Scientist: The target is the bacterial toxin Y4kP: MKIEWLPVAEKNRASQLAYVAERNLWAAIDMGDAIEAAVERLVEHPHIGRLGRREGTRELVVVGTPYVIAYRIESETVVILRLLHGAQRWPRRL

The starting antibody Fv, numbered sequentially along each chain, is: VH: EVKLDETGGGLVQPGRPMKLSCVASGFNFKTAFMNWVRQSPEKGLEWVAQIGLEADNAETYYSDSVKGRFTISRDDSKSSVYLQMNNLRAEDMGIYYCTSLRSNSAYWGQGTLVTVSA VL: DVVMTQTPLSLPVSLGDQASISCRSSQSLQDSDGNNYLHWYLQKPGQSPKLLIYKASNRASGVPDRFSGSGSGTDFTLKISRVEAEDLGVYFCSQALYVRLTFGGGTKLEIK

In silico complex, binder last:
């Protein structure tokens, strides 16, 4: 499977990591690596995320972080739609 | 294999500019915070600047000793980080490393020597 | 900025001895997650620094188990249980809790 990040998902990731880094740089590095590891699991096992809150999507919890990856599977590509904080309001559209 | 290659060092007269480059490979550059760290006999290891992620406005931070004179920048399409050094002083002399931290490792280049001589 | 103070500046040893290096920070490096964001590097002559210990006590990949780190808050120690010739060089502590990274002044481990 290939991985594609939507621009909004890349922005989600970057903004969350920058926010954490302002308080603890190494923790932001740890979270970035955890997100990357979670996405790598989707390359091998794209269906491991639960069925998502929005139709046609899946959600994968990033272990050891408060983050959830919202994604969909299109042909041979996993499309990363959002990276969201688990306490945040879920957007109406992905 | 992770690789960080610094270039652009050399001899420069006080007050003159110099630009350093660092090309990265072997890791996900667009999600890495990038730093310049310099080393001199007088001050040892000294952090110079950090640049954050391009997707979040690439926020920059500088040590007090270089603020206003140095500019860090990045170009993710080239997996590169830069340090523009203006108005160089004798105290800026040293080996400049580009560096990036990961959860259980730290990547350092081989360094590029900056010599500031009248 | 966080000031990092290393002692001793020079540590002469015989091969096979135990060595101990101290690092003190001007403010706590322990975060609310309980981790201590203090790191140790070894710089051998002519080389760039290489990570030895991260988060106070975790060995980086490929680092022998004769190296151990301990401490919390503001006081940290690196120990080498049996010094070997390949361990000679300059040891630095570093903090990476804050963006403005800071480093200790270094400890040169050398043969008596």
């Amino acid at each position: 499977m290939k991985i594609e990040w939507l621009p909004v998902a890349e922005k989600n990731r970057a903004s969350q990591l920058a926010y954490v880094a302002e308080r603890n740089l190494w923790a932001a590095i740890d979270m970035g690596d955890a997100i990357e590891a979670a996405v790598e699991r989707l390359v091998e096992h794209p269906h491991i995320g639960r069925l998502g809150r929005r139709e046609g999507t899946r959600e994968l919890v990033v272990v050891g972080t408060p983050y959830v990856i919202a994604y969909r599977i299109e042909s041979e590509t996993v499309v990363i739609l959002r990276l969201l904080h688990g306490a945040q309001r879920w957007p109406r559209r992905l | 294999e992770v690789k960080l290659d610094e270039t652009g060092g050399g001899l420069v007269q006080p007050g003159r500019p110099m630009k350093l480059s660092c090309v990265a490979s072997g890791f996900n550059f667009k999600t890495a915070f990038m730093n310049w760290v310099r080393q001199s006999p007088e001050k040892g290891l000294e952090w110079v600047a950090q640049i954050g992620l391009e997707a979040d406005n690439a926020e920059t931070y500088y040590s007090d000793s270089v603020k206003g004179r140095f500019t860090i920048s990045r170009d993710d399409s080239k997996s590169s980080v830069y340090l523009q050094m203006n108005n160089l002083r004798a105290e800026d002399m040293g080996i400049y490393y580009c560096t990036s931290l990961r959860s259980n490792s730290a990547y350092w280049g081989q360094g590029t020597l900056v010599t500031v001589s009248a | 900025d966080v000031v990092m103070t290393q002692t001793p500046l020079s540590l002469p040893v015989s091969l096979g001895d135990q060595a101990s290096i101290s690092c003190r920070s001007s403010q706590s490096l322990q975060d609310s997650d309980g981790n201590n964001y203090l790191h140790w590097y070894l710089q051998k002559p002519g080389q760039s620094p290489k990570l030895l210990i991260y988060k106070a006590s975790n060995r980086a990949s490929g680092v022998p188990d004769r190296f151990s780190g301990s401490g919390s808050g503001t006081d940290f120690t690196l120990k080498i249980s049996r010094v070997e010739a390949e361990d000679l060089g300059v040891y630095f502590c570093s903090q990476a809790l804050y963006v403005r990274l800071t480093f200790g002044g270094g400890t040169k481990l050398e043969i008596k």

Colleague: All structures and binding outcomes here are predictions from modeled complexes, not measurements.

Scientist: Light Ala96, in CDR-L3, rests against target Trp26, and their backbones share a hydrogen bond. What does A96P do?

Colleague: Predicted affinity is far lower, and no reliable pose emerges. Proline's ring may crowd the tryptophan or distort the backbone that binds it.

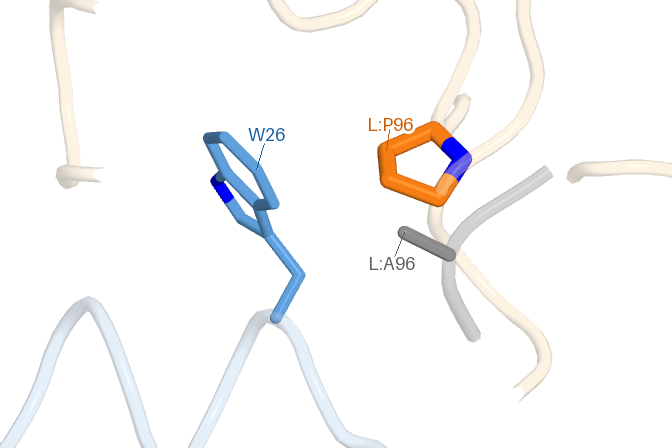
Light A96P beside target Trp26, with the old side chain gray, the new one orange and target residues blue. These views use one predicted model apiece and draw its polar contacts as dashes; the description keeps to bonds found in a majority of the models.

Scientist: What about heavy F33K/R102Y with light V99Y? Phe33 lies against target Leu17, Ala21, Leu25 and Ala28, Arg102 forms a salt bridge with target Asp33, and Val99 grazes target Ala21 and Leu25.

Colleague: This variant has much lower predicted affinity and cannot be placed with confidence. Putting lysine's charge on a hydrophobic patch is a plausible cause, though any of the changes could contribute.

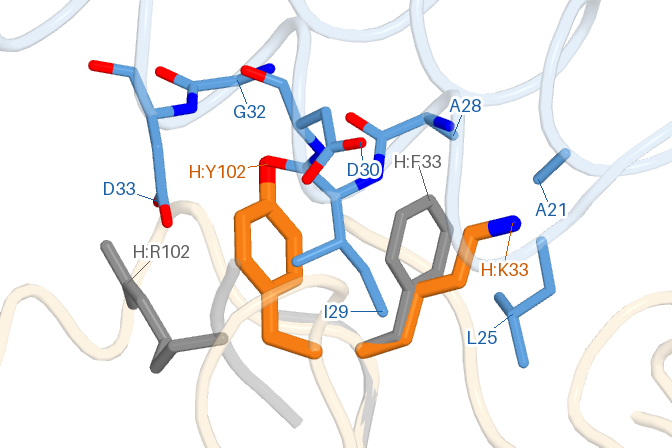
Heavy F33K/R102Y laid onto the earlier design's pose, near target Ala21, Leu25, Ala28 and Asp33.

Scientist: And heavy R102K, at that CDR-H3 salt bridge to target Asp33?

Colleague: Predicted affinity is higher, making this the current lead. Lysine keeps the bridge, and heavy Glu59 no longer sits close to the like-charged target Glu22. That relief may help, though its link to this change is unclear.

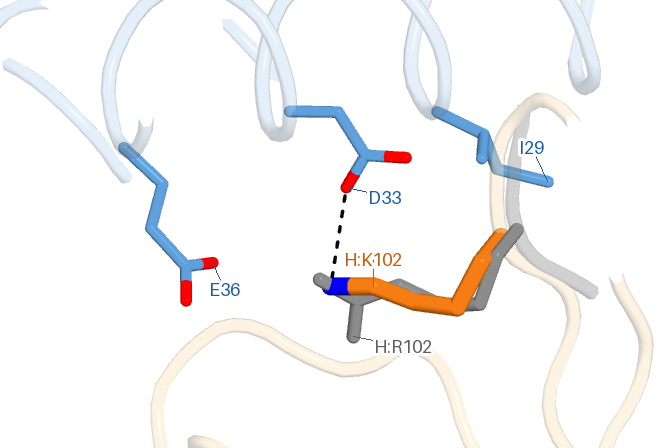
Heavy R102K with target Ile29, Asp33 and Glu36.

Scientist: Light Asp33, in CDR-L1, only brushes target Asn24. How does D33L fare?

Colleague: Far lower in predicted affinity. Leucine finds no lasting contact, light Ala96 loses its backbone bond to target Trp26, and heavy Glu59 approaches target Glu22 again. The aspartate may support the surrounding loops.

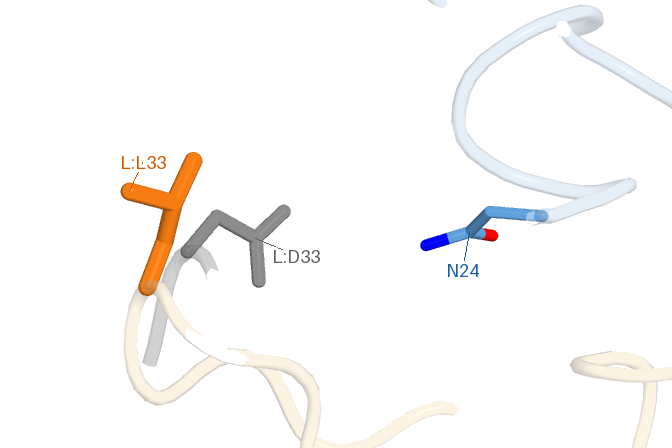
Light D33L near target Asn24.

Scientist: Light Tyr37 presses against target Asn24 and Trp26. What happens with Y37M?

Colleague: Predicted affinity falls sharply. Methionine keeps only the Trp26 contact, and new heavy-chain hydrogen bonds to target Glu36 do not compensate. A flat ring probably covers both residues better than a flexible chain.

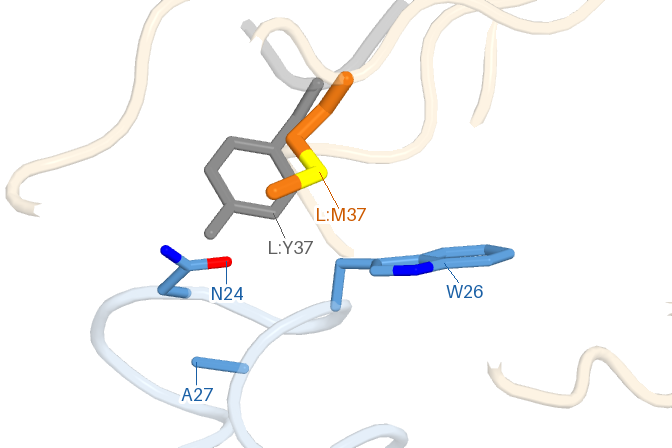
Light Y37M with target Asn24, Trp26 and Ala27.

Scientist: What if light Ala96, against target Trp26, takes the change A96I?

Colleague: Predicted affinity is again much lower. Isoleucine still touches the tryptophan, but the backbone hydrogen bond disappears, suggesting that its branched bulk holds the backbones apart.

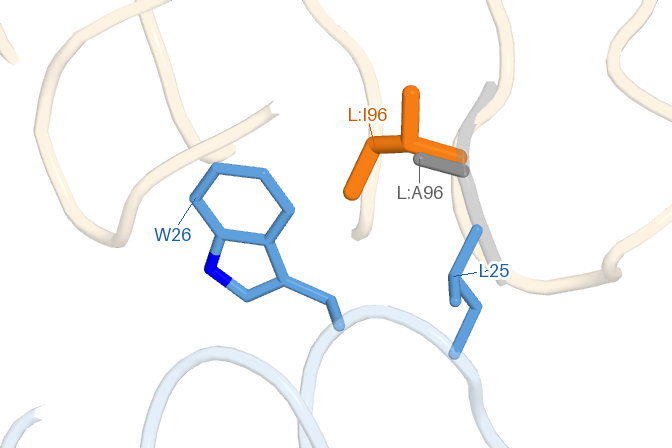
Light A96I beside target Leu25 and Trp26.

Scientist: Take heavy L53S with light A96L/V99L. Leu53 contacts target Ala14 and Leu17, Ala96 holds target Trp26, and Val99 skims target Ala21 and Leu25.

Colleague: The result is far lower predicted affinity, with no dependable pose. Crowding at light 96 would fit the earlier variants, but losing the heavy-chain leucine could matter too.

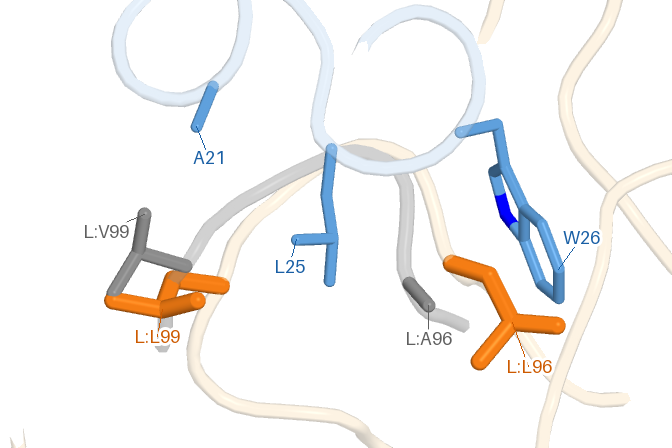
Light A96L/V99L with target Ala21, Leu25 and Trp26.

Scientist: Light Leu97 lies against target Asn24 and bonds backbone to backbone with target Leu25. What does L97F give?

Colleague: Much lower predicted affinity. Phenylalanine retains both contacts, but light Asp31 loses its hydrogen bond to target Asn24. The ring may disturb its neighbors, although these contacts hardly explain so large a drop.

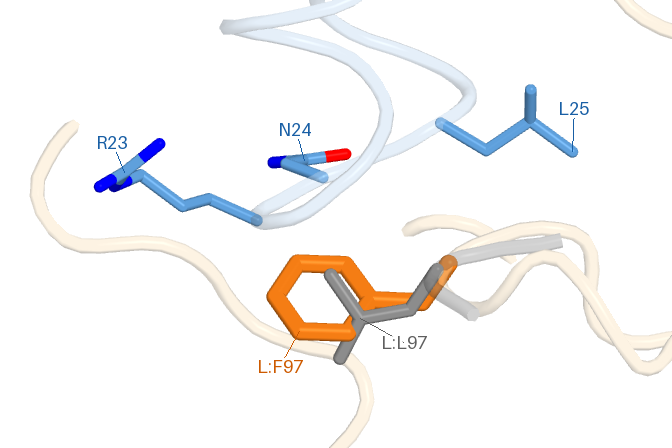
Light L97F with target Arg23, Asn24 and Leu25.

Scientist: What about heavy D56P/K102R with light V99I? Asp56 pairs with target Lys11, hydrogen-bonds to Ser15 and touches Ala14 and Ala18. Lys102 pairs with target Asp33, and Val99 grazes target Ala21 and Leu25.

Colleague: Predicted affinity is higher, so this becomes the current lead. Pro56 makes no lasting contact, while the restored arginine keeps the Asp33 bridge. Ile99 settles against target Ala21, Glu22 and Leu25, and heavy Tyr61 gains a hydrogen bond to that glutamate. Better filling there may outweigh Asp56's lost contacts, but the credit cannot be divided.

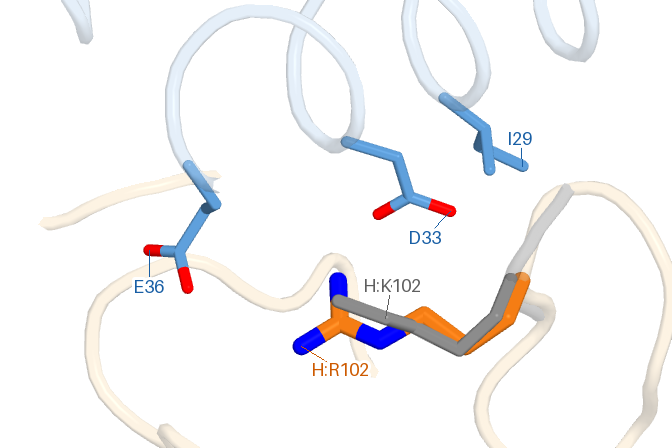
Heavy K102R with target Ile29, Asp33 and Glu36.

Scientist: Consider heavy K30I/L53F/S103T. Lys30 pairs with target Glu10, Leu53 now touches target Arg13 and Ala14, and Ser103 hydrogen-bonds to target Trp26, Asp30 and Asp33.

Colleague: Predicted affinity is far lower. Threonine preserves those hydrogen bonds, but Ile30 gives up the salt bridge. Phe53 shifts onto target Arg13 and Leu17, while heavy Phe33 loses Leu17. The missing charge and the added bulk are both suspects.

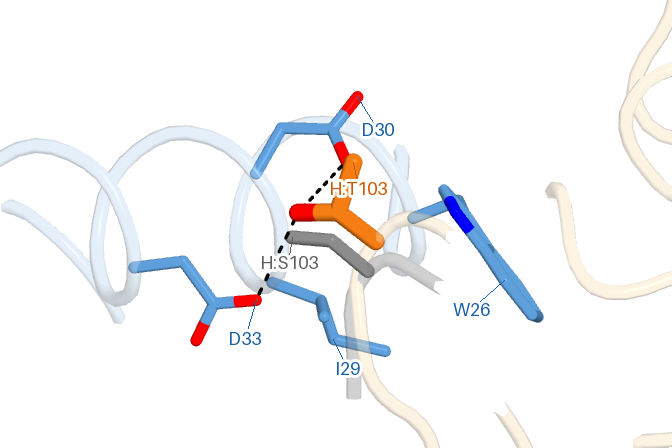
Heavy S103T with target Trp26, Ile29, Asp30 and Asp33.

Scientist: And light D31M/Y37D/Y98L? Asp31 hydrogen-bonds to target Asn24, Tyr37 covers target Asn24 and Trp26, and Tyr98 brushes target Leu25.

Colleague: That variant is lower in predicted affinity. Met31 touches Asn24 without the hydrogen bond, Asp37 scarcely reaches either partner, and Leu98 stays peripheral. Losing the ring at 37 probably contributes, as Y37M suggests.

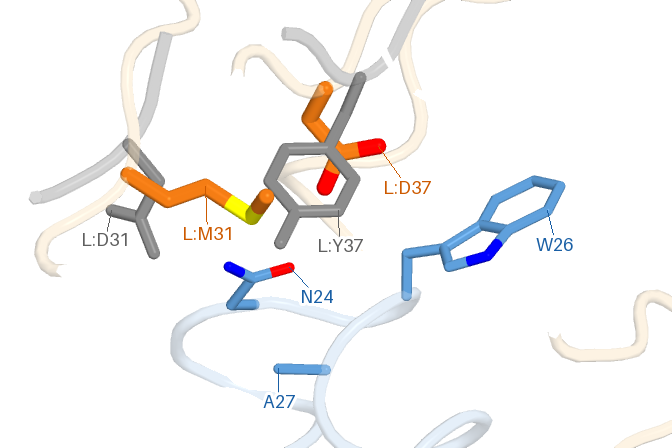
Light D31M/Y37D with target Asn24, Trp26 and Ala27.

Scientist: What does light D31I do alone, at that hydrogen bond to target Asn24?

Colleague: It lowers predicted affinity. Isoleucine hardly meets Asn24, and light Tyr37 loses contact with it too, so the likely cost is a poorly held asparagine.

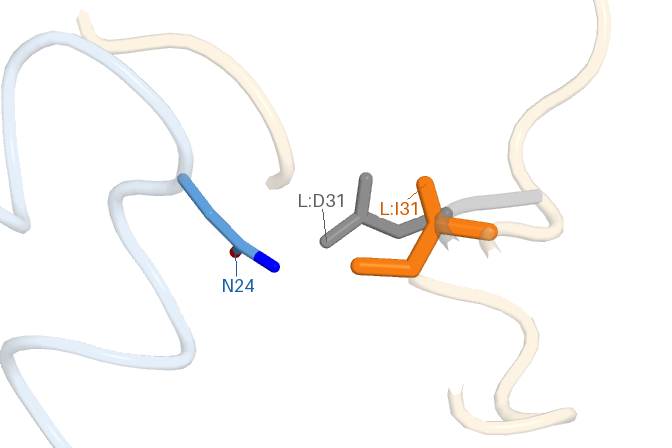
Light D31I near target Asn24.

Scientist: How about heavy A32K with light A96G? Ala32, in CDR-H1, has no regular target partner, while Ala96 has its packing and backbone bond with target Trp26.

Colleague: Predicted affinity comes out higher, and this is now the current lead. Lys32 forms a salt bridge with target Glu36, although heavy Arg102 loses its own with target Asp33. Gly96 keeps the backbone bond, and light Leu101 gains contact with target Leu25. The new charge pair, the extra room or both could be responsible.

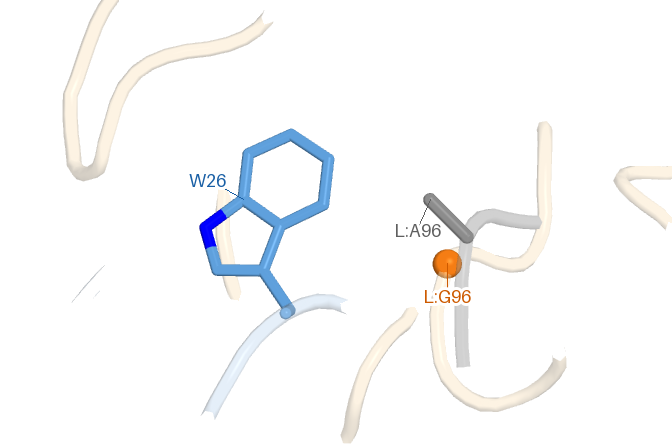
Light A96G beside target Trp26.

Scientist: Light Asp31 still hydrogen-bonds to target Asn24. What about D31Y?

Colleague: Predicted affinity is about the same, so the current lead stays. Tyrosine lies against Asn24, and its broad ring may make up for the lost bond in a way isoleucine cannot.

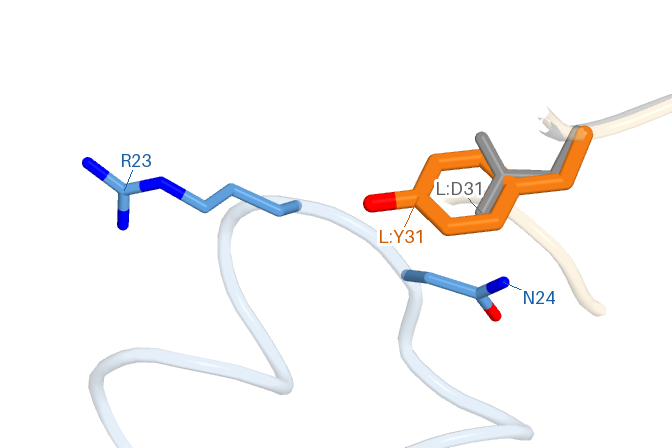
Light D31Y with target Arg23 and Asn24.

Scientist: Light Tyr98 makes only glancing contact with target Leu25. What comes of Y98N?

Colleague: Essentially unchanged predicted affinity, and the change is not kept. Asparagine is just as peripheral, suggesting that this side chain contributes little.

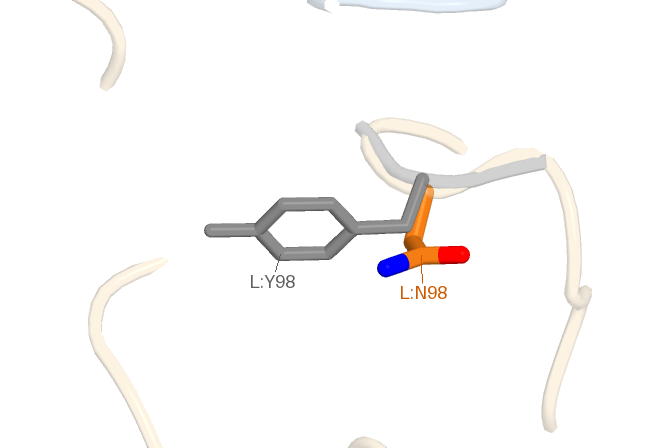
Light Y98N, with no target residue close enough to be drawn.

Scientist: Suppose heavy R102M joins light I99Y. Arg102 now only skims target Trp26, Ile29 and Asp33, while Ile99 fits against target Ala21, Glu22 and Leu25.

Colleague: Predicted affinity is lower. Met102 remains marginal, and heavy Lys32 gains a bridge to target Asp33. Tyr99, however, keeps only Glu22, and heavy Tyr61 stops resting against that residue. The ring probably fits poorly, though the lost arginine may also count.

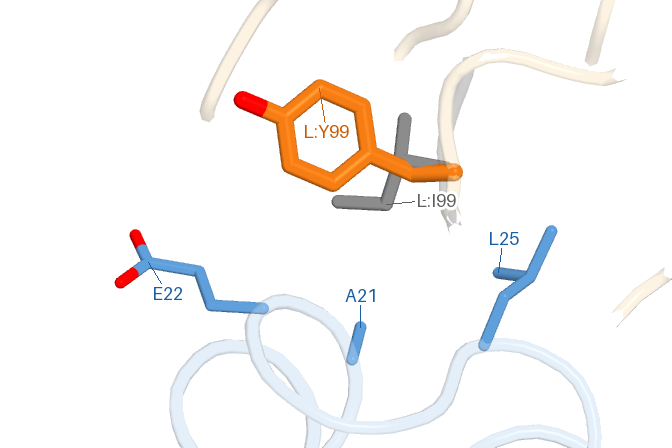
Light I99Y with target Ala21, Glu22 and Leu25.

Scientist: What of heavy T31E/L53G/L101M? Thr31 touches target Arg13 and hydrogen-bonds to Glu36, Leu53 contacts target Arg13 and Ala14, and Leu101 lies on target Trp26 and Ile29.

Colleague: Here too, predicted affinity is lower. Glu31 gains a salt bridge with Arg13 but sits near the like-charged Glu36. Gly53 leaves only a faint contact with Ala14, while Met101 keeps both partners. Repulsion and lost packing may outweigh the new bridge.

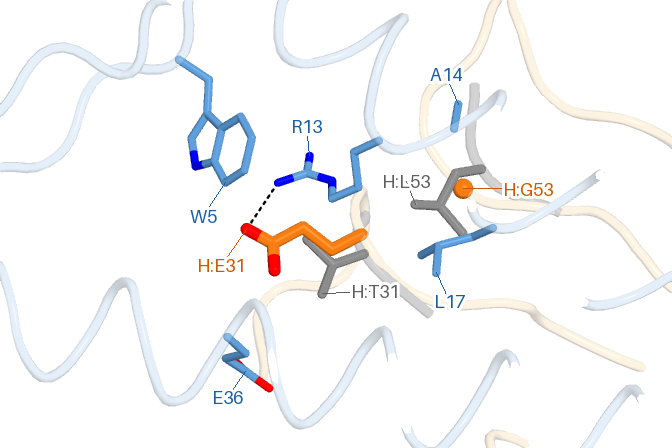
Heavy T31E/L53G with target Arg13, Ala14, Leu17 and Glu36.

Scientist: And heavy K32A with light I99V? Lys32 pairs with target Glu36, and Ile99 contacts target Ala21, Glu22 and Leu25.

Colleague: Restoring these starting residues gives lower predicted affinity. Ala32 loses the bridge, Val99 scarcely reaches the target, and heavy Tyr61 lets go of target Glu22. Heavy Arg102 regains target Asp33, apparently without making up the difference. At least one of Lys32 and Ile99 therefore seems to matter.

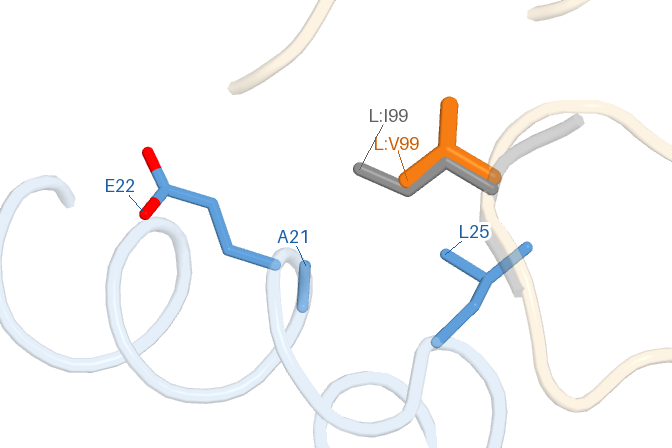
Light I99V with target Ala21, Glu22 and Leu25.

Scientist: Which design comes out best overall?

Colleague: The current lead, carrying heavy A32K/D56P and light A96G/V99I. Its predicted affinity is far higher than the starting design's, and its interface is modeled with confidence.

Its sequence is: VH: EVKLDETGGGLVQPGRPMKLSCVASGFNFKTKFMNWVRQSPEKGLEWVAQIGLEAPNAETYYSDSVKGRFTISRDDSKSSVYLQMNNLRAEDMGIYYCTSLRSNSAYWGQGTLVTVSA VL: DVVMTQTPLSLPVSLGDQASISCRSSQSLQDSDGNNYLHWYLQKPGQSPKLLIYKASNRASGVPDRFSGSGSGTDFTLKISRVEAEDLGVYFCSQGLYIRLTFGGGTKLEIK

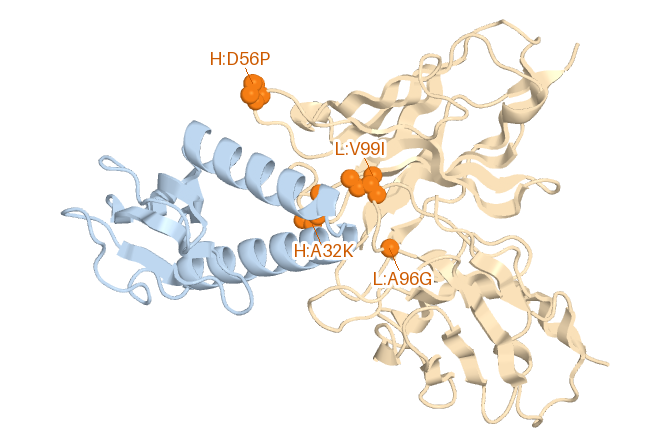
The whole final complex, with the target pale blue, the binder pale orange and side chains that differ from the start as orange spheres.

Scientist: So what does this target want from a binder?

Colleague: The predictions favor a close fit around target Asn24, Leu25 and Trp26. That means glycine or alanine at light 96 and leucine at light 97, holding the backbone hydrogen bonds, with a tyrosine ring at light 37. Light 31 can offer Asn24 either aspartate's hydrogen bond or tyrosine's surface. Light Asp33 is worth keeping despite its slight contact, whereas light 98 appears tolerant.

Along the target's helices, they favor hydrophobic side chains at heavy Phe33, Leu53 and Leu101 and light Ile99. The target's acidic residues take positive or hydrogen-bonding partners: heavy Lys30 for Glu10, heavy Lys32 for Glu36, light Lys55 for Asp30, heavy Tyr61 for Glu22, and heavy Ser103 for Asp30 and Asp33. Several of these preferences rest only on combined changes or on modeled contacts.

The predictions most clearly disfavor proline or bulk at light 96, phenylalanine at light 97, leucine at light 33 and loss of the ring at light 37. More tentatively, they argue against placing charge on the hydrophobic patch or an acid beside target Glu36.